Interviewer: Which surface of the target does the binder cover?

Designer: The target is a NifU N-terminal domain-containing protein from Elstera. The binder, a nanobody, covers a helix and loop near its N-terminus, an acidic strand and neighbouring helices. Every structure and binding effect here comes from computational prediction, not laboratory measurement.

Interviewer: The target sequence is: MLPYTAEIFQLSTEIPHLGHLPPPALTVTAVSPVCGSRITLSVRLAAGRVERFAWEVEACALGQASAALIGKRVVGWGATEINETAQVLETLLKSADPLPDAYDWLAPLIPARAVPQRHGSVLLPLRVFQKAF

The starting nanobody is: QVQLVESGGGLVQAGGSLRLSCAASGSNIRIRSMGWYRQAPGKERELVAAIFFFGGDTYYADSVKGRFTISRDNAKNTVYLQMNSLKPEDTAVYYCAAFIRGSDSPYWGQGTQVTVSS

Predicted structure:
Amino acid sequence: MLPYTAEIFQLSTEIPHLGHLPPPALTVTAVSPVCGSRITLSVRLAAGRVERFAWEVEACALGQASAALIGKRVVGWGATEINETAQVLETLLKSADPLPDAYDWLAPLIPARAVPQRHGSVLLPLRVFQKAF
Amino acid sequence: QVQLVESGGGLVQAGGSLRLSCAASGSNIRIRSMGWYRQAPGKERELVAAIFFFGGDTYYADSVKGRFTISRDNAKNTVYLQMNSLKPEDTAVYYCAAFIRGSDSPYWGQGTQVTVSS
Repeated sequence: MLPYTAEIFQLSTEIPHLGHLPPPALTVTAVSPVCGSRITLSVRLAAGRVERFAWEVEACALGQASAALIGKRVVGWGATEINETAQVLETLLKSADPLPDAYDWLAPLIPARAVPQRHGSVLLPLRVFQKAF
Repeated sequence: QVQLVESGGGLVQAGGSLRLSCAASGSNIRIRSMGWYRQAPGKERELVAAIFFFGGDTYYADSVKGRFTISRDNAKNTVYLQMNSLKPEDTAVYYCAAFIRGSDSPYWGQGTQVTVSS
């Protein structure tokens, strides 16, 4: 078992927008094939951007912390912002490269570098939004 | 609704042990994690230990590492806190919390008193 920081646990208690939206919201599900984490997203898009959403989150501690960080920020994003953030997070997970200043809010996820088997769970909040576009 | 029932608190001498239990019940329970918190008089409630239902990861506050163990019954929505080598500073009301996959609001138990005498 990887001992997690207090910050990771605190984030896991702060996942916003838990629940579901009724129709006509689009419902999508993403599953990480390696660890089996699952997010079910209900989302309304307006002009190609996230207008409102709700979700159910089943993930390891790092995946829950990731959901908290993304969920606090994703309203107003379009596909470009979602894809760019996913690329930045992939780079953070796979390398020791410095995090761009605009993405310093991803820094709590740096410990995930030590657990490659959990990377799918960490990326899942962005993967599920990618499926909505 | 999820209902949490705590048990196992009491009075114990320093160096002793207690085991707390927290049983979660309710229809269609989808828990993502559970935690033990404690609050001593005049202090803020603090996280003591937590367990994530997916993956089984655990967290411990520095003040209890090596002395306390959180565990889960694989067949039930029940978590345990084994508290060994208890100290007077562990005296507090211990609360269980459950965090749900699809709800913003955690559920809290009513608390169980642990008193460690010197």

Numbering is sequential along each chain, and all substitutions are in the binder. What is the predicted consequence of arginine 32 to tyrosine?

Designer: Greatly reduced binding, with no reliable pose. In CDR1, Arg32 hydrogen bonds to the target's Ser12 backbone and Gln64, and rests against Ile15. A rigid ring probably cannot reproduce that flexible, polar reach.

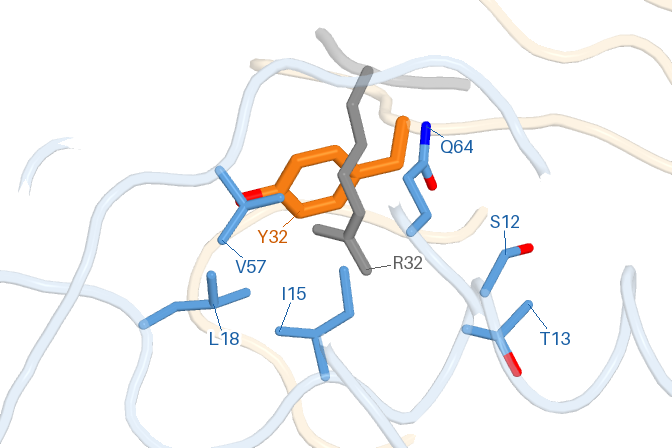
Arginine 32 to tyrosine near target Ser12, Ile15 and Gln64, with the old side chain gray, the new one orange and target residues blue. In every panel, a dashed line is a polar contact in that particular model; a bond that most other predictions lack is treated as absent in the text.

Interviewer: Would aspartate 57 to glutamate, in CDR2, loosen its grip?

Designer: No, the predicted grip stays about the same. Asp57 hydrogen bonds to target Tyr4 and forms a salt bridge with Arg118. The longer glutamate trades those bonds for one to the Ala61 backbone, and lies against Tyr4, Cys60 and Ala61. Binder Arg30 also loses its salt bridge to Glu56. We keep the starting design.

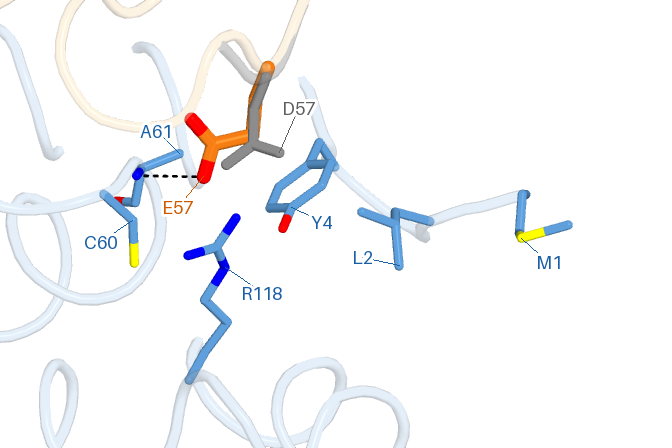
Aspartate 57 to glutamate near target Tyr4, Ala61 and Arg118.

Interviewer: Suppose we change aspartate 104 to tyrosine, in CDR3. Is that a poorer binder?

Designer: Yes, a poorer one in the prediction. Asp104 touches target Leu18, whereas tyrosine shifts to Ile15 and Pro16, and binder Arg32 loses its backbone hydrogen bond to Gln64. The ring may crowd that neighbourhood.

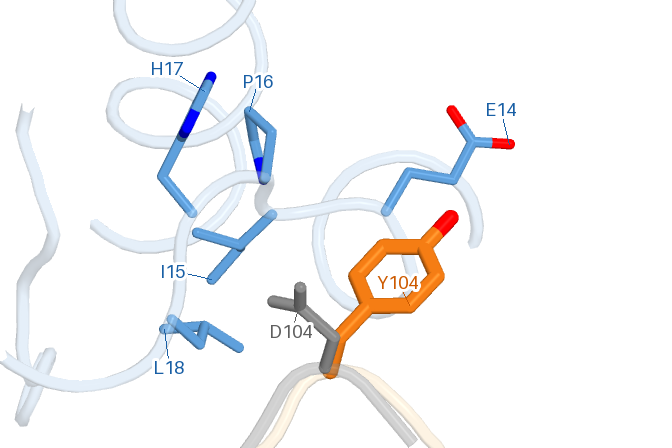
Aspartate 104 to tyrosine near target Ile15, Pro16 and Leu18.

Interviewer: How does phenylalanine 54 to arginine affect binding?

Designer: Predicted binding is essentially unaltered. Phe54, in CDR2, lies against target Glu58 and Ala59. Arginine keeps those contacts, reaches Cys60, and adds a salt bridge to Glu58 and a hydrogen bond to the Cys35 backbone. The cost of pulling a charge out of water may cancel the gain, and we leave it behind.

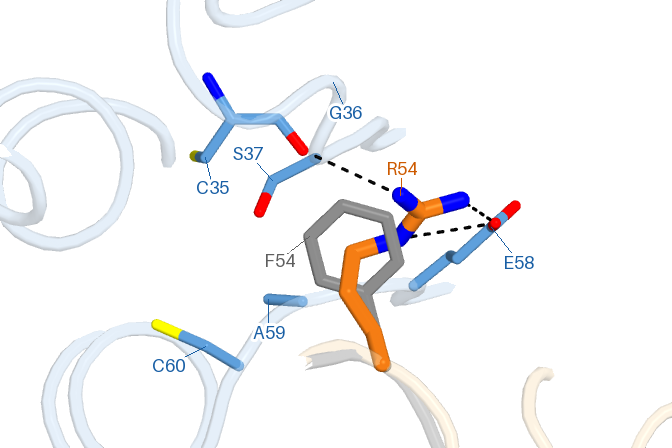
Phenylalanine 54 to arginine near target Cys35, Glu58 and Ala59.

Interviewer: Would it lose grip with aspartate 57 to glutamate and aspartate 104 to glutamate together?

Designer: No, the predicted grip tightens, and this becomes the working design. Glu57 repeats its earlier contacts. Glu104 keeps target Leu18, adds Pro16, and hydrogen bonds to the backbone of His17 and Leu18. Elsewhere, binder Arg101 replaces Arg30 in pairing with Glu56, while Arg32 and Gly102 lose backbone bonds. Since Glu57 alone changes little, the longer reach of Glu104 probably matters, though it may need its partner.

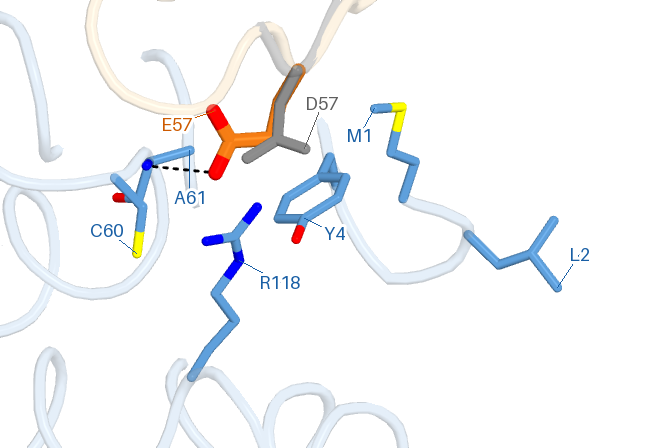
Aspartate 57 to glutamate near target Tyr4, Cys60 and Ala61.

Interviewer: Suppose this working design carries arginine 32 to tyrosine. Does it become poorer?

Designer: Yes, far poorer by prediction, with no dependable placement. Arg32 still hydrogen bonds to target Ser12 and Gln64 here, and the new glutamates apparently cannot cover for its removal.

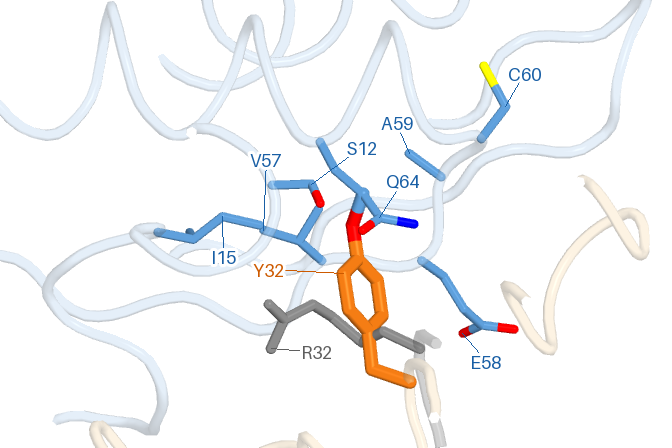
Arginine 32 to tyrosine near target Ser12 and Gln64.

Interviewer: What follows from phenylalanine 54 to valine?

Designer: Enhanced binding is predicted, so Val54 joins the working design. Phe54 by now spreads over target Cys35 to Ser37 and Glu58 to Cys60, while valine touches only the latter stretch. Binder Glu57 gains a salt bridge to Arg118, and Arg32 recovers its backbone bond to Gln64. A compact side chain may let its neighbours settle better.

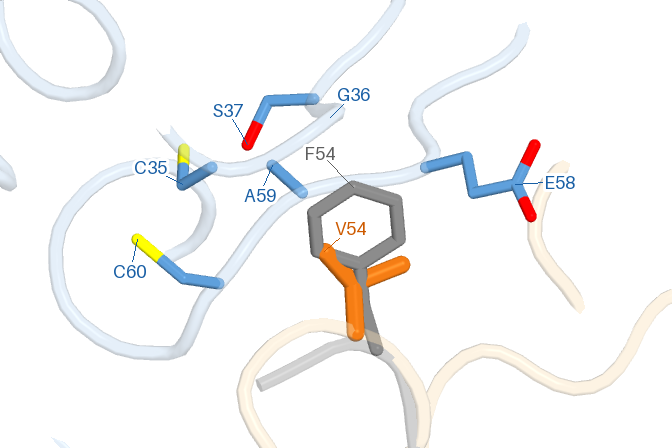
Phenylalanine 54 to valine near target Glu58, Ala59 and Cys60.

Interviewer: Would glutamate 57 to arginine with glycine 102 to tyrosine weaken its hold?

Designer: Yes, the modelled hold loosens drastically, and no credible complex emerges. Arginine puts a positive charge where Glu57 pairs with target Arg118. Gly102, in CDR3, again bonds backbone to backbone with target Gly19, an approach a ring could obstruct. Either might be responsible.

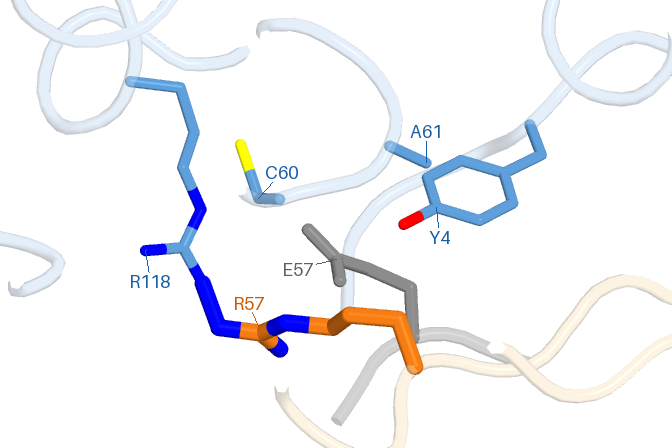
Glutamate 57 to arginine near target Tyr4, Ala61 and Arg118.

Interviewer: Suppose we pair arginine 32 to threonine with glycine 102 to asparagine. Is the binder poorer?

Designer: Yes, it is predicted to be much poorer, with its position unresolved. Threonine is probably too short for Arg32's bonds to target Ser12 and Gln64, and asparagine may disturb the backbone contact with Gly19. Their effects cannot be separated.

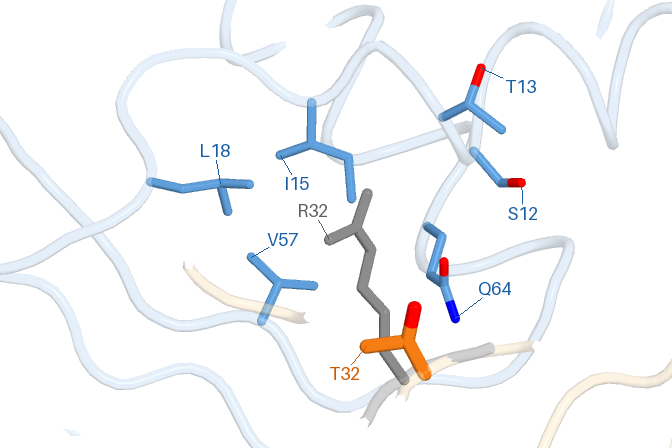
Arginine 32 to threonine near target Ser12, Ile15 and Gln64.

Interviewer: What does arginine 32 to tyrosine do with Val54 in place?

Designer: Predicted binding falls steeply, without a trustworthy pose. Arg32's connections to target Ser12, Ile15 and Gln64 seem just as necessary in this improved background.

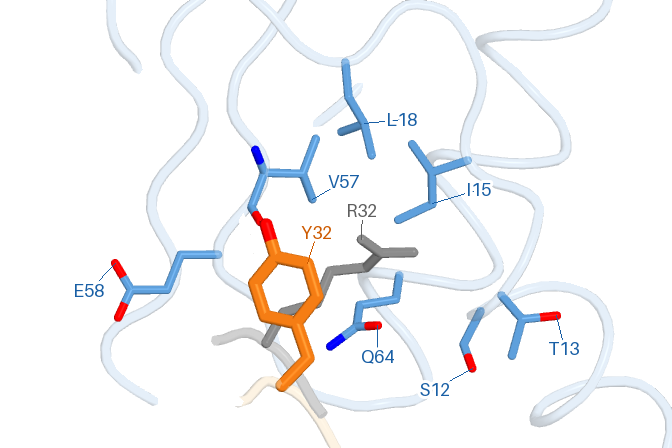
Arginine 32 to tyrosine near target Ser12, Ile15 and Gln64.

Interviewer: Would phenylalanine 52 to leucine plus glutamate 104 to phenylalanine cost it grip?

Designer: Yes, a great deal of predicted grip, and the binder finds no convincing position. Phe52, in CDR2, nestles among target Phe9, Ser12, Ala61 and Gln64, a space leucine may underfill. Phenylalanine at 104 cannot make glutamate's hydrogen bonds to His17 and Leu18. Both are plausible causes.

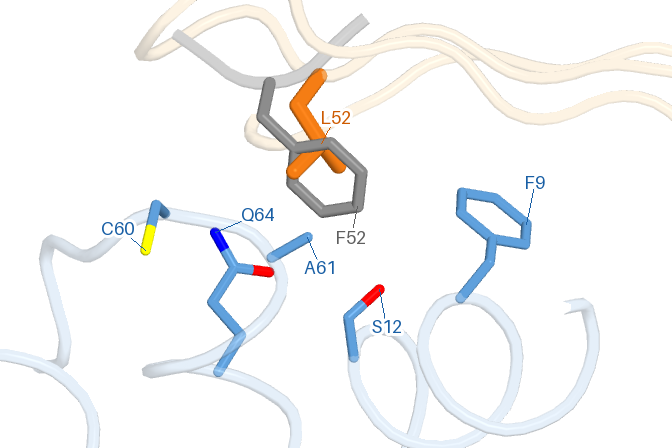
Phenylalanine 52 to leucine near target Phe9, Ser12, Ala61 and Gln64.

Interviewer: Suppose it has glutamate 57 to serine and phenylalanine 99 to leucine. Is it poorer?

Designer: Yes, far poorer in the model, with no reliable arrangement. Serine lacks the charge and length that link Glu57 to target Arg118 and Ala61, while leucine removes the CDR3 ring resting on Thr13. Neither is tested alone.

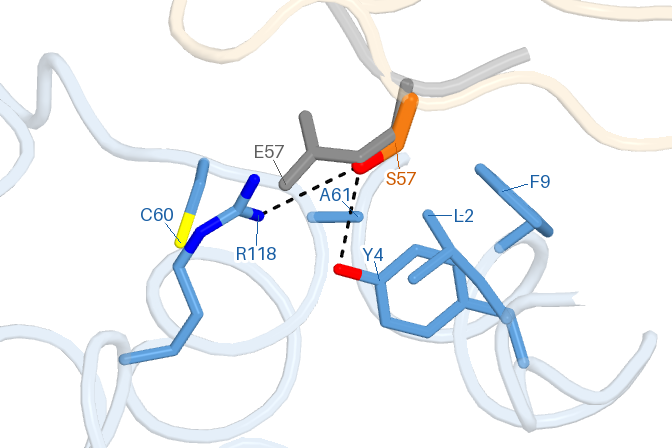
Glutamate 57 to serine near target Tyr4, Ala61 and Arg118.

Interviewer: What is the consequence of arginine 32 to tyrosine with glutamate 104 to valine?

Designer: Sharply reduced predicted binding, again with the pose uncertain. Valine cannot supply Glu104's bonds to the target loop, but Tyr32 alone is already this damaging, so we learn little about position 104.

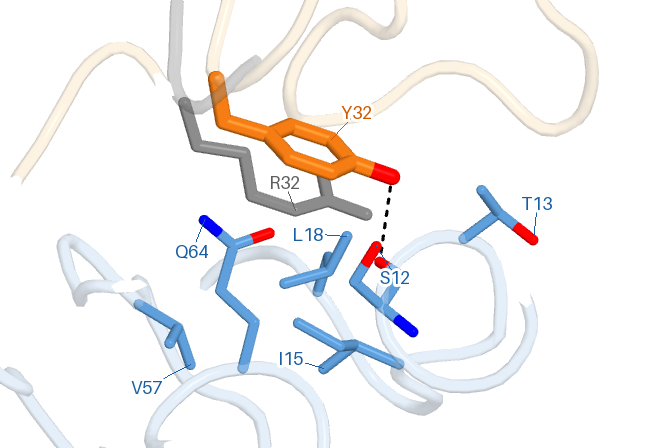
Arginine 32 to tyrosine near target Ser12, Ile15 and Gln64.

Interviewer: Would tyrosine 59 to histidine loosen the grip?

Designer: No, the computed grip is about the same. Tyr59, in CDR2, covers target Thr5 and Ala6, and histidine covers Ala6 and Phe9. Either ring seems to suit this helix. The working design keeps tyrosine.

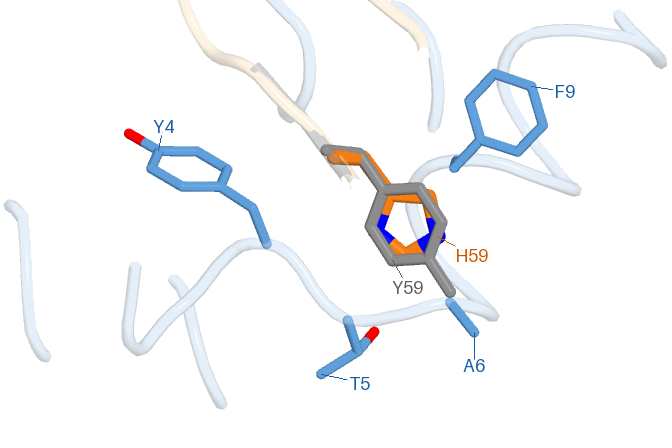
Tyrosine 59 to histidine near target Thr5, Ala6 and Phe9.

Interviewer: Suppose we change glycine 55 to aspartate. Does that make a poorer binder?

Designer: Yes, a much poorer one is predicted, with no settled pose. Gly55 only grazes target Arg118, and an acid might be expected to suit that neighbour, so contacts don't explain this. CDR2 may need glycine's backbone freedom.

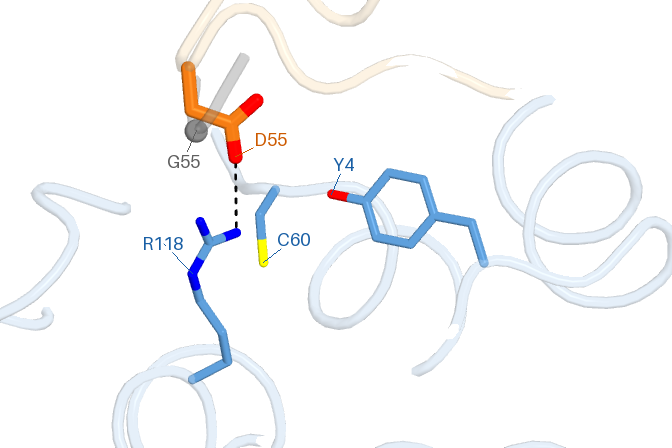
Glycine 55 to aspartate near target Tyr4, Cys60 and Arg118.

Interviewer: What comes of phenylalanine 52 to tyrosine with arginine 101 to valine?

Designer: Enhanced predicted binding, and both enter the working design. Tyr52 retains the ring's contacts, and its hydroxyl can account for a new hydrogen bond to target Ser12. In CDR3, Val101 gives up the salt bridge to Glu58 but keeps the backbone bond to Val57 and lies along Glu56 to Glu58. Valine's liking for extended backbones may help, though neither substitution can be credited alone.

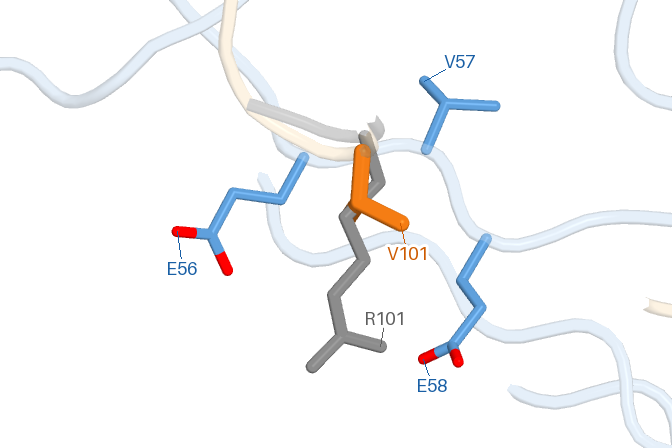
Arginine 101 to valine near target Glu56, Val57 and Glu58.

Interviewer: Which design is best overall?

Designer: That one, carrying Tyr52, Val54, Glu57, Val101 and Glu104. It is predicted to bind far better than the start, with a confidently modelled interface.

Its sequence is: QVQLVESGGGLVQAGGSLRLSCAASGSNIRIRSMGWYRQAPGKERELVAAIYFVGGETYYADSVKGRFTISRDNAKNTVYLQMNSLKPEDTAVYYCAAFIVGSESPYWGQGTQVTVSS

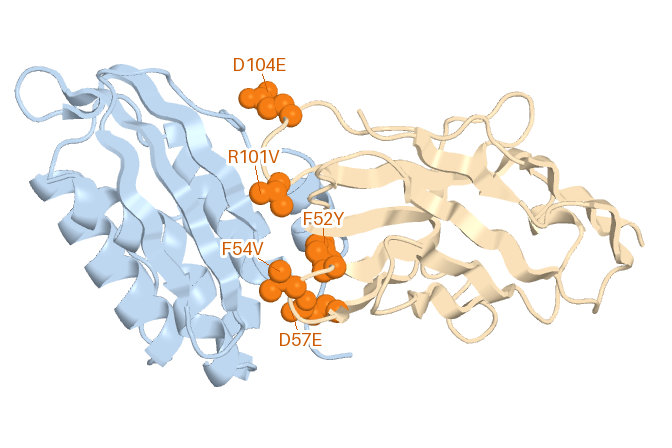
The whole final complex, with the target pale blue, the binder pale orange and side chains differing from the start as orange spheres.

Interviewer: So what does this target want from a binder?

Designer: The predictions favor arginine at binder position 32, bonding to target Ser12 and Gln64, and an aromatic ring at 52, within a cluster around target Phe9 that includes binder Leu47, Ala50 and Phe99. They favor glutamate at 57, facing Arg118, together with glutamate at 104, reaching the His17 and Leu18 backbone. Along the acidic strand, the best design places compact valines at 54 and 101 and leaves the salt bridges to binder Arg30. Position 59 accepts tyrosine or histidine.

They argue against tyrosine at 32 or 104 and aspartate at 55. Keeping Gly102 and Phe99 also looks prudent, although those change only alongside other substitutions. Here, extra contacts alone do not guarantee better predicted binding.